Client: Which surface of the target, a bacterial DUF3368 domain-containing protein, does this minibinder cover?

Target: MIIVSDTGPLAYLVAIDIADCLPQLYGQVFIPPTVLAELRHERSPAAAWASRPPPWLEVAAPRSIPADLSLDPGEREAIALALELGAERLLMDERQGREAAQALGLKVVEHWR

Starting binder: MSKKKKFKIKLVEKFKEYRKDPRLRDSIIAFLMENSGASEDTAEMFIDLLEDAVDEGKSEEDLERILAQ

This is the structural model for those sequences.
Amino acid sequence: MIIVSDTGPLAYLVAIDIADCLPQLYGQVFIPPTVLAELRHERSPAAAWASRPPPWLEVAAPRSIPADLSLDPGEREAIALALELGAERLLMDERQGREAAQALGLKVVEHWR
Amino acid sequence: MSKKKKFKIKLVEKFKEYRKDPRLRDSIIAFLMENSGASEDTAEMFIDLLEDAVDEGKSEEDLERILAQ
Repeated sequence: MIIVSDTGPLAYLVAIDIADCLPQLYGQVFIPPTVLAELRHERSPAAAWASRPPPWLEVAAPRSIPADLSLDPGEREAIALALELGAERLLMDERQGREAAQALGLKVVEHWR
Repeated sequence: MSKKKKFKIKLVEKFKEYRKDPRLRDSIIAFLMENSGASEDTAEMFIDLLEDAVDEGKSEEDLERILAQ
């Protein structure tokens, strides 16, 4: 299973020391380069972790980004990458980003009540 | 026991309770916000992640073991 993650979810999992759960749950974990750069920002709680990322974390740039996404750069790249890879899941915590991804047919990690 | 280990133990307990009673969703969200610094959106995302893992065939025992690491 291929999953793409945005910055927020991965930074949180790093902060609570359970990021290694992602490859155990999903197998292949991808992030775009902009997400890696955001994780590496010196004010990020994940900066040390992202400076020497685990071998299971795959970094890939999307070739193109869908037009007219009113979202942060990391979110836009994560959506674009998920579309290009045919990712079975997208991990994104901000509501506006999740809604935009769902409108494009991506399966955002969520639970139906 | 370390602070992170105590958090993970309580998280496993809260998730087990939530799985038995989905009405406890707001309670586990509040727990995450108060004890891990999660925003509401991040806490919701994390619960959805755990539920998705179970729906995709991870046993609750496997998930508990992964979380307690």

Consultant: It covers a largely hydrophobic patch formed by the target's Pro9, Tyr12, Leu13, Ile16, Ile18, Cys21, Leu25, Tyr26, Leu91 and Val109, with polar residues such as Asp17, Gln24, Arg89, Asp93 and His111 around it. The binder's third helix supplies most of the contacts. All structures and binding outcomes here are computed, not measured. Each variant is compared with its parent, the best design up to that point.

Client: What does Asp41His do to the binder?

Consultant: It is predicted to be harmful, so the parent stays. Asp41 grazes the target's Asp93, Glu94 and Arg95, while histidine reaches only the two acids. Losing a negative charge near the arginine may be the cost.

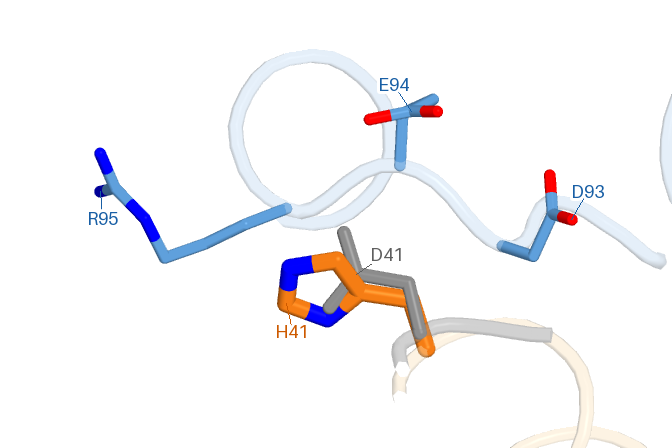
Asp41His beside target Asp93, Glu94 and Arg95, with the old side chain gray, the new one orange and target residues blue. The close-ups each come from a single predicted structure, whose polar contacts are dashed; the text counts only contacts that most of the models share.

Client: And Phe7Val/Lys8Arg, in the first helix?

Consultant: That variant is predicted to bind much more weakly. Valine loses the phenylalanine's contact with target Ile16, and arginine shifts the salt bridge from target Asp17 to Asp20. Binder Ser36 and Ala38 also leave target Tyr12. Either substitution could be responsible.

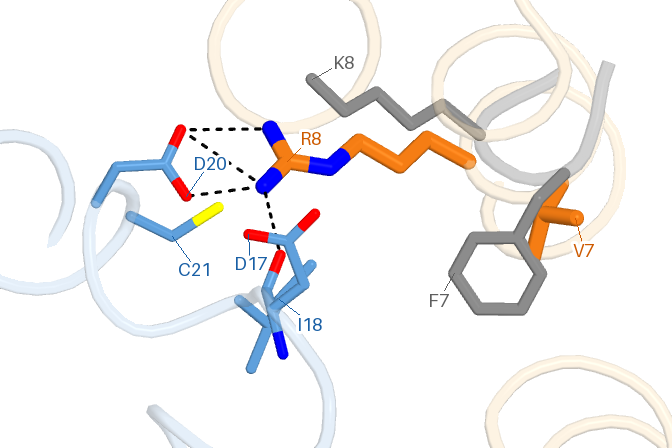
Phe7Val/Lys8Arg near target Asp17, Ile18, Asp20 and Cys21, with the old binder overlaid on the new pose.

Client: How about Ile66Leu, in the fourth helix?

Consultant: It is predicted to be harmless but no gain, so isoleucine stays. Leucine still rests against target Gln24 and lets go of Cys21, a contact that seems dispensable here.

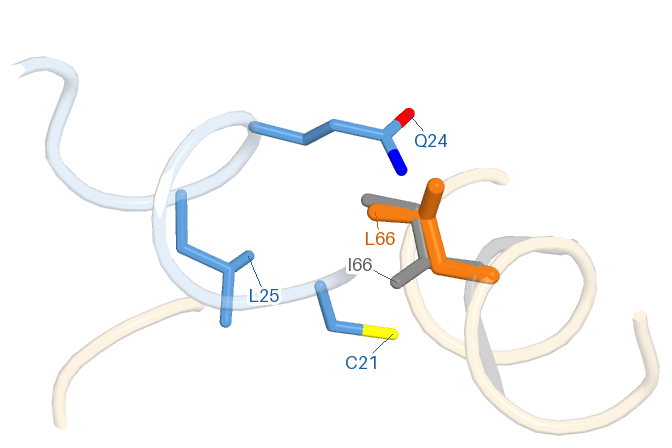
Ile66Leu with target Cys21, Gln24 and Leu25.

Client: What happens with Met45Trp/Phe46Leu, in the third helix?

Consultant: The pair is predicted to be helpful, and this variant becomes the parent. Tryptophan keeps methionine's contacts with target Pro9, Leu91 and Asp93 and adds Leu13 and Val109. Leucine retains only target Tyr12, giving up Leu13, Ile16 and Ile18. The broad indole may fill the hydrophobic patch better while a smaller neighbor makes room, though their contributions cannot be separated.

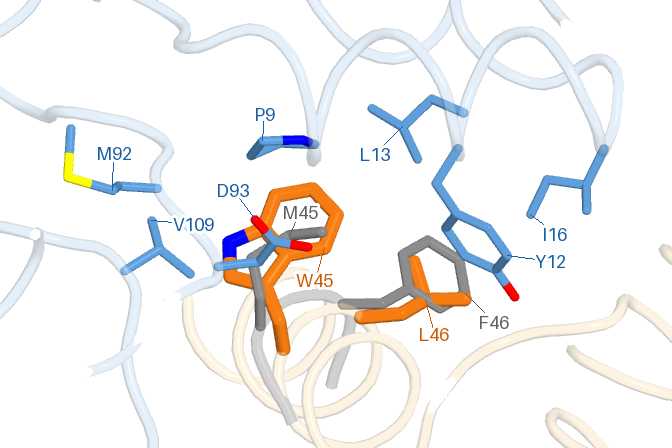
Met45Trp/Phe46Leu among target Pro9, Tyr12, Leu13, Ile16, Met92, Asp93 and Val109.

Client: And Leu49Phe, a turn farther along?

Consultant: Predicted binding is about the same, and leucine is kept. The ring adds target Cys21, Leu22 and Leu25 to the existing Leu13, Tyr26 and Val109. However, binder Trp45 loses target Val109 and binder Asp48 loses its hydrogen bond to the target's His111 backbone, which may cancel the gain.

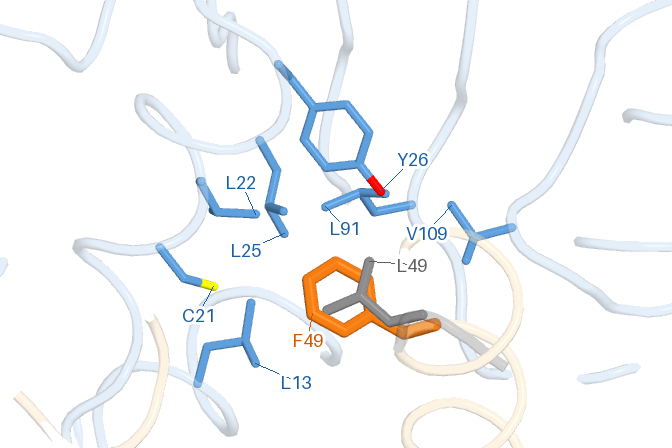
Leu49Phe surrounded by target Leu13, Cys21, Leu22, Leu25, Tyr26, Leu91 and Val109.

Client: What about Asn35Asp, in the second helix?

Consultant: This variant is predicted to bind more tightly and takes over as parent. Neither side chain holds a steady contact with the target, so the contacts offer no explanation.

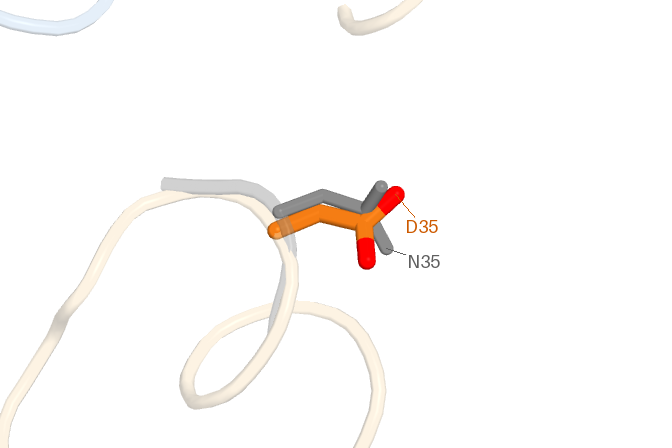
Asn35Asp, with no target residue near enough to draw.

Client: How does Asp55Asn/Ile66Val fare?

Consultant: Together they are predicted to be harmful. Asparagine loses the aspartate's glancing contact with target His111, while valine still meets target Cys21 and Gln24. The lost charge or the smaller hydrophobic group might matter, but the contacts say little.

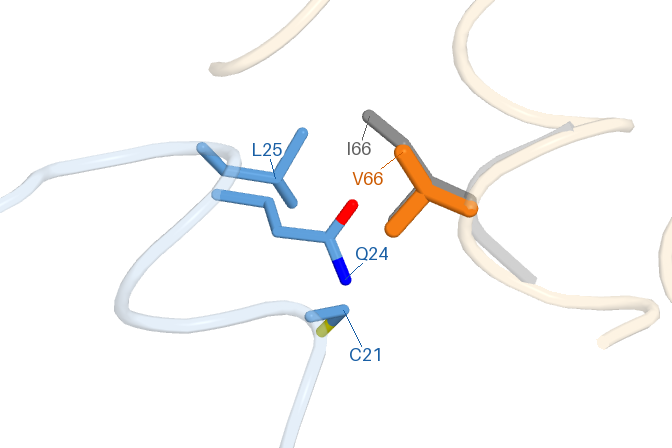
Ile66Val with target Cys21, Gln24 and Leu25.

Client: And Leu46Ile?

Consultant: It is predicted to be very harmful. Leucine lies against target Tyr12, whereas isoleucine only brushes Ile16, and binder Asp48 loses target Val109. The two side chains are the same size, so branching next to the backbone probably fits this spot poorly.

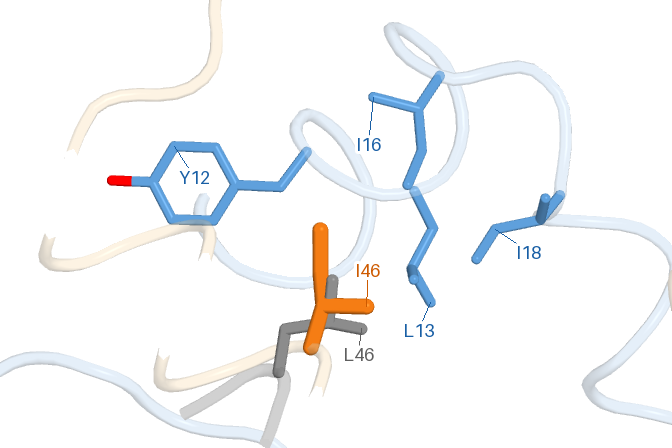
Leu46Ile near target Tyr12, Leu13, Ile16 and Ile18.

Client: What comes of Asp41Tyr/Glu44Phe?

Consultant: Much weaker binding is predicted. Both rings touch target His111, and tyrosine also meets Asp93 and hydrogen-bonds to Arg98. But Glu44's salt bridge to target Arg113 disappears. Aromatic contacts seem a poor exchange for two negative charges beside this arginine-rich edge.

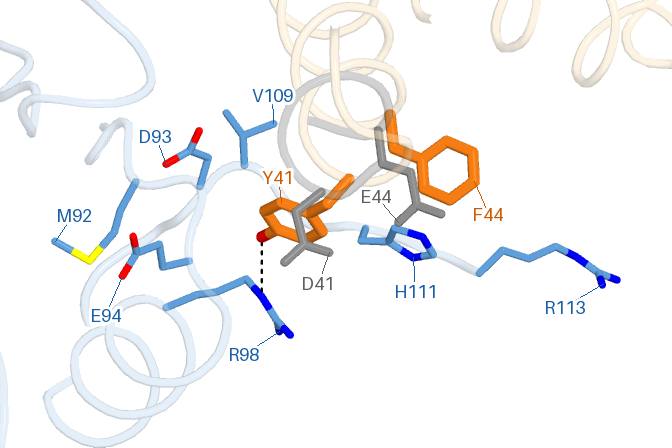
Asp41Tyr/Glu44Phe by target Met92, Asp93, Glu94, Arg98, Val109, His111 and Arg113.

Client: And Asp41Asn?

Consultant: It is predicted to be harmful. Like histidine, asparagine grazes target Asp93 and Glu94 but no longer Arg95. Since it nearly matches aspartate in shape, charge is the likely difference.

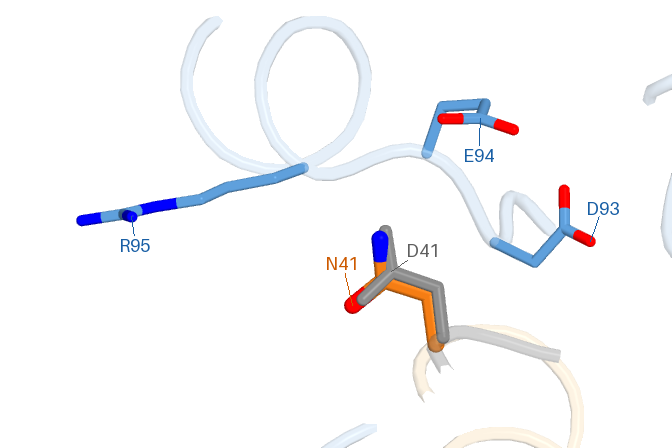
Asp41Asn beside target Asp93, Glu94 and Arg95.

Client: What does Ile29Val/Leu67Ile do?

Consultant: The combination is predicted to be helpful, making it the new parent. Position 29, in the binder's second helix, has no steady target contact with either residue. In the fourth helix, Ile67 touches target Ile18 and Cys21 just as leucine does. The contacts do not show where the benefit arises.

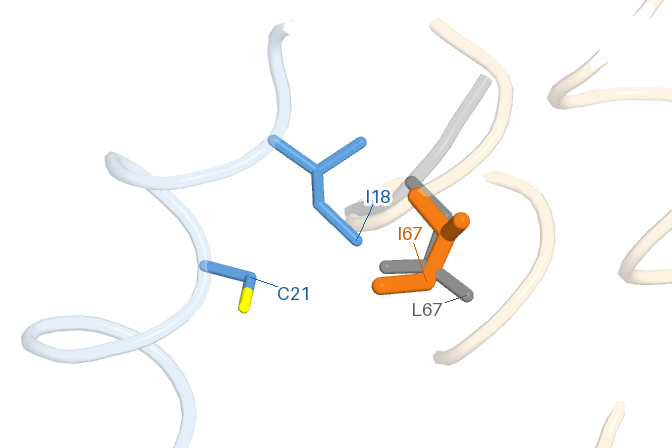
Leu67Ile against target Ile18 and Cys21.

Client: And Glu56Ser/Ile67Tyr?

Consultant: This one is predicted to bind far more weakly. Serine gives up glutamate's salt bridge to target Arg89 and its contact with Met1, while tyrosine stays on target Ile18 and Cys21. A salt bridge that binder Asp41 makes with target Arg95 in this parent also goes. The lost charge pairs are plausible causes, as is tyrosine's bulk.

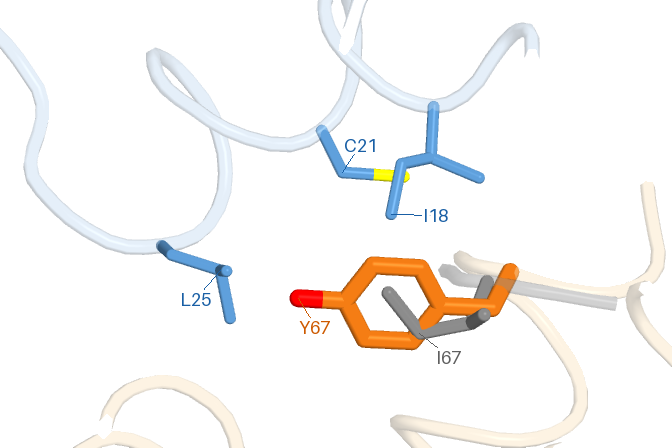
Ile67Tyr with target Ile18, Cys21 and Leu25.

Client: How about Asp48Glu/Arg65Glu?

Consultant: The pair is predicted to be harmful. Asp48 hydrogen-bonds to both the backbone and side chain of target His111. The longer glutamate still touches Glu110 and His111 but loses those bonds and Val109, suggesting that reach matters. The charge reversal at binder position 65, which ends a light touch on target Gln24, could also contribute.

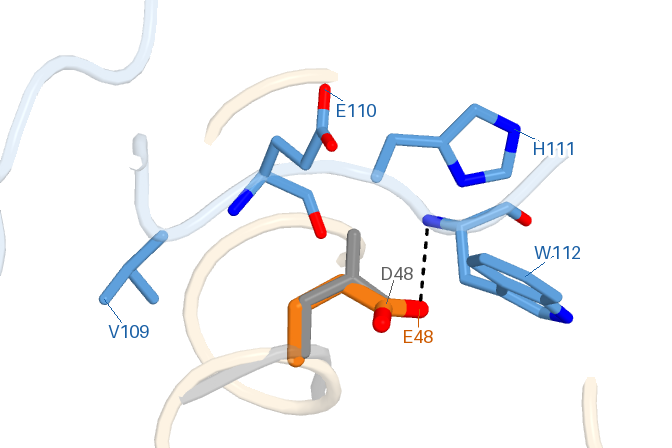
Asp48Glu next to target Val109, Glu110, His111 and Trp112.

Client: What about Leu46Trp/Lys58Thr?

Consultant: It is predicted to bind much more weakly. Tryptophan extends beyond target Tyr12 to Leu13, Ile16, Ile18 and Cys21, but it may be too bulky beside binder Trp45. Threonine, in the loop after the third helix, keeps target Leu25 yet loses lysine's hydrogen bond to the target's Gln24 backbone. Either could outweigh the extra contacts.

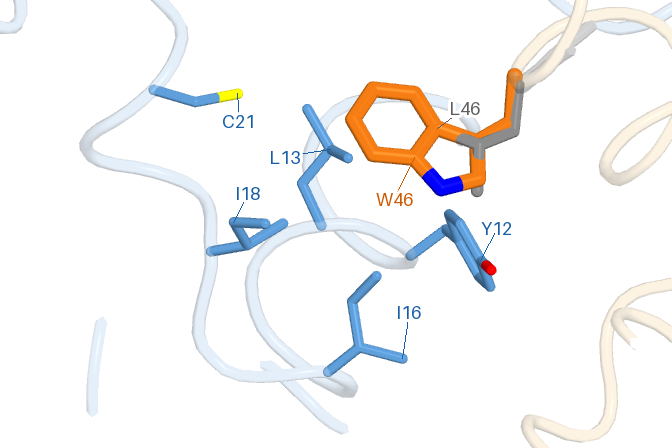
Leu46Trp among target Tyr12, Leu13, Ile16, Ile18 and Cys21.

Client: And Trp45Met/Lys58Leu?

Consultant: Weaker binding is predicted. Methionine holds target Pro9, Leu91 and Asp93 but drops Leu13 and Val109. Leucine stays on target Leu25 and cannot hydrogen-bond to Gln24. The result fits a role for tryptophan without isolating it.

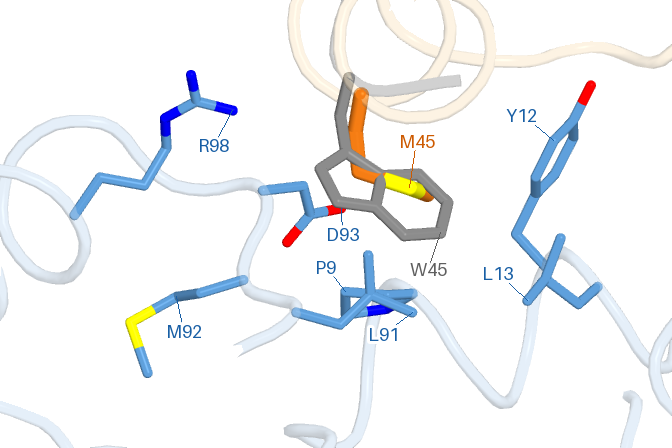
Trp45Met near target Pro9, Tyr12, Leu13, Leu91, Met92, Asp93 and Arg98.

Client: How does Asp41Asn/Asp52Glu compare?

Consultant: It is predicted to be harmful. Asparagine removes the salt bridge to target Arg95, while glutamate keeps the one to target Arg89 but loses the hydrogen bond to Tyr26. Asp41Asn is unfavorable alone, so the share due to Asp52Glu is uncertain.

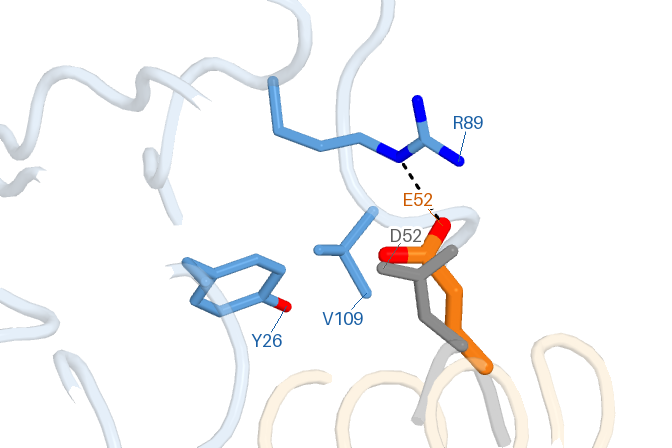
Asp52Glu with target Tyr26, Arg89 and Val109.

Client: And Lys58Asn/Ile66Asp?

Consultant: The variant is predicted to bind far more weakly. Asparagine keeps target Leu25 but loses the hydrogen bond to the Gln24 backbone, and aspartate keeps target Gln24 but leaves Cys21. Leucine at binder position 66 also leaves Cys21, without predicted harm, so the charge or the lost lysine is a likelier cause.

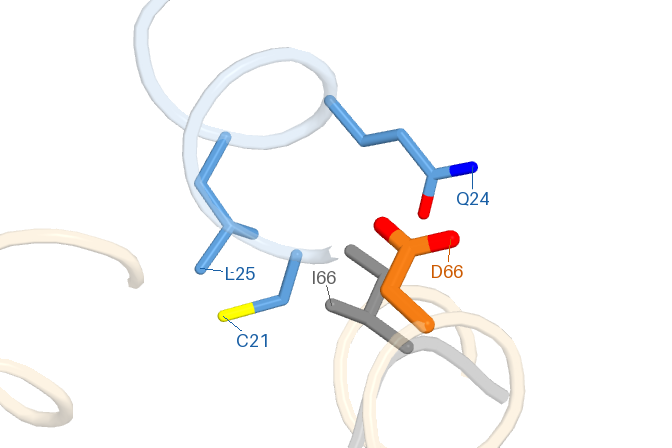
Ile66Asp with target Cys21, Gln24 and Leu25.

Client: Which design comes out best overall?

Consultant: The one carrying Ile29Val/Asn35Asp/Met45Trp/Phe46Leu/Leu67Ile. It is predicted to bind much more tightly than the starting binder, with a confidently modelled interface.

Final binder: MSKKKKFKIKLVEKFKEYRKDPRLRDSIVAFLMEDSGASEDTAEWLIDLLEDAVDEGKSEEDLERIIAQ

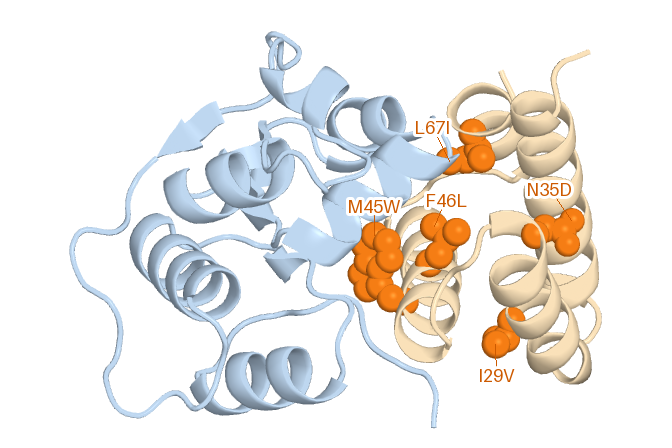
The final complex, with the target pale blue, the binder pale orange and side chains that differ from the start as orange spheres.

Client: So what does this target want from a binder?

Consultant: The predictions favor a well-fitted hydrophobic center. On the binder, that means Trp45 across target Pro9, Leu13, Leu91 and Val109, paired with Leu46 on target Tyr12, and leucine or phenylalanine at 49. Aliphatic residues at binder positions 66 and 67 cover the target's Ile18, Cys21 and Gln24.

Around that center, they favor binder acids: Asp41 for target Arg95, Glu44 near Arg113, Asp48 for His111, Asp52 for Tyr26 and Arg89, and Glu56 for Arg89. They also favor keeping binder Phe7 on target Ile16, and binder Lys8 and Lys58 bonded to target Asp17 and Gln24. Among these outer positions, only Asp41 has support from single substitutions. Binder Asp35 and the Val29/Ile67 pair are favored for reasons the contacts leave open.

The predictions argue against isoleucine at binder position 46 and against removing the charge at 41. Less firmly, they disfavor lengthening the hydrogen-bonding aspartates, putting a charge at 66, or adding aromatic bulk merely to touch more of the target.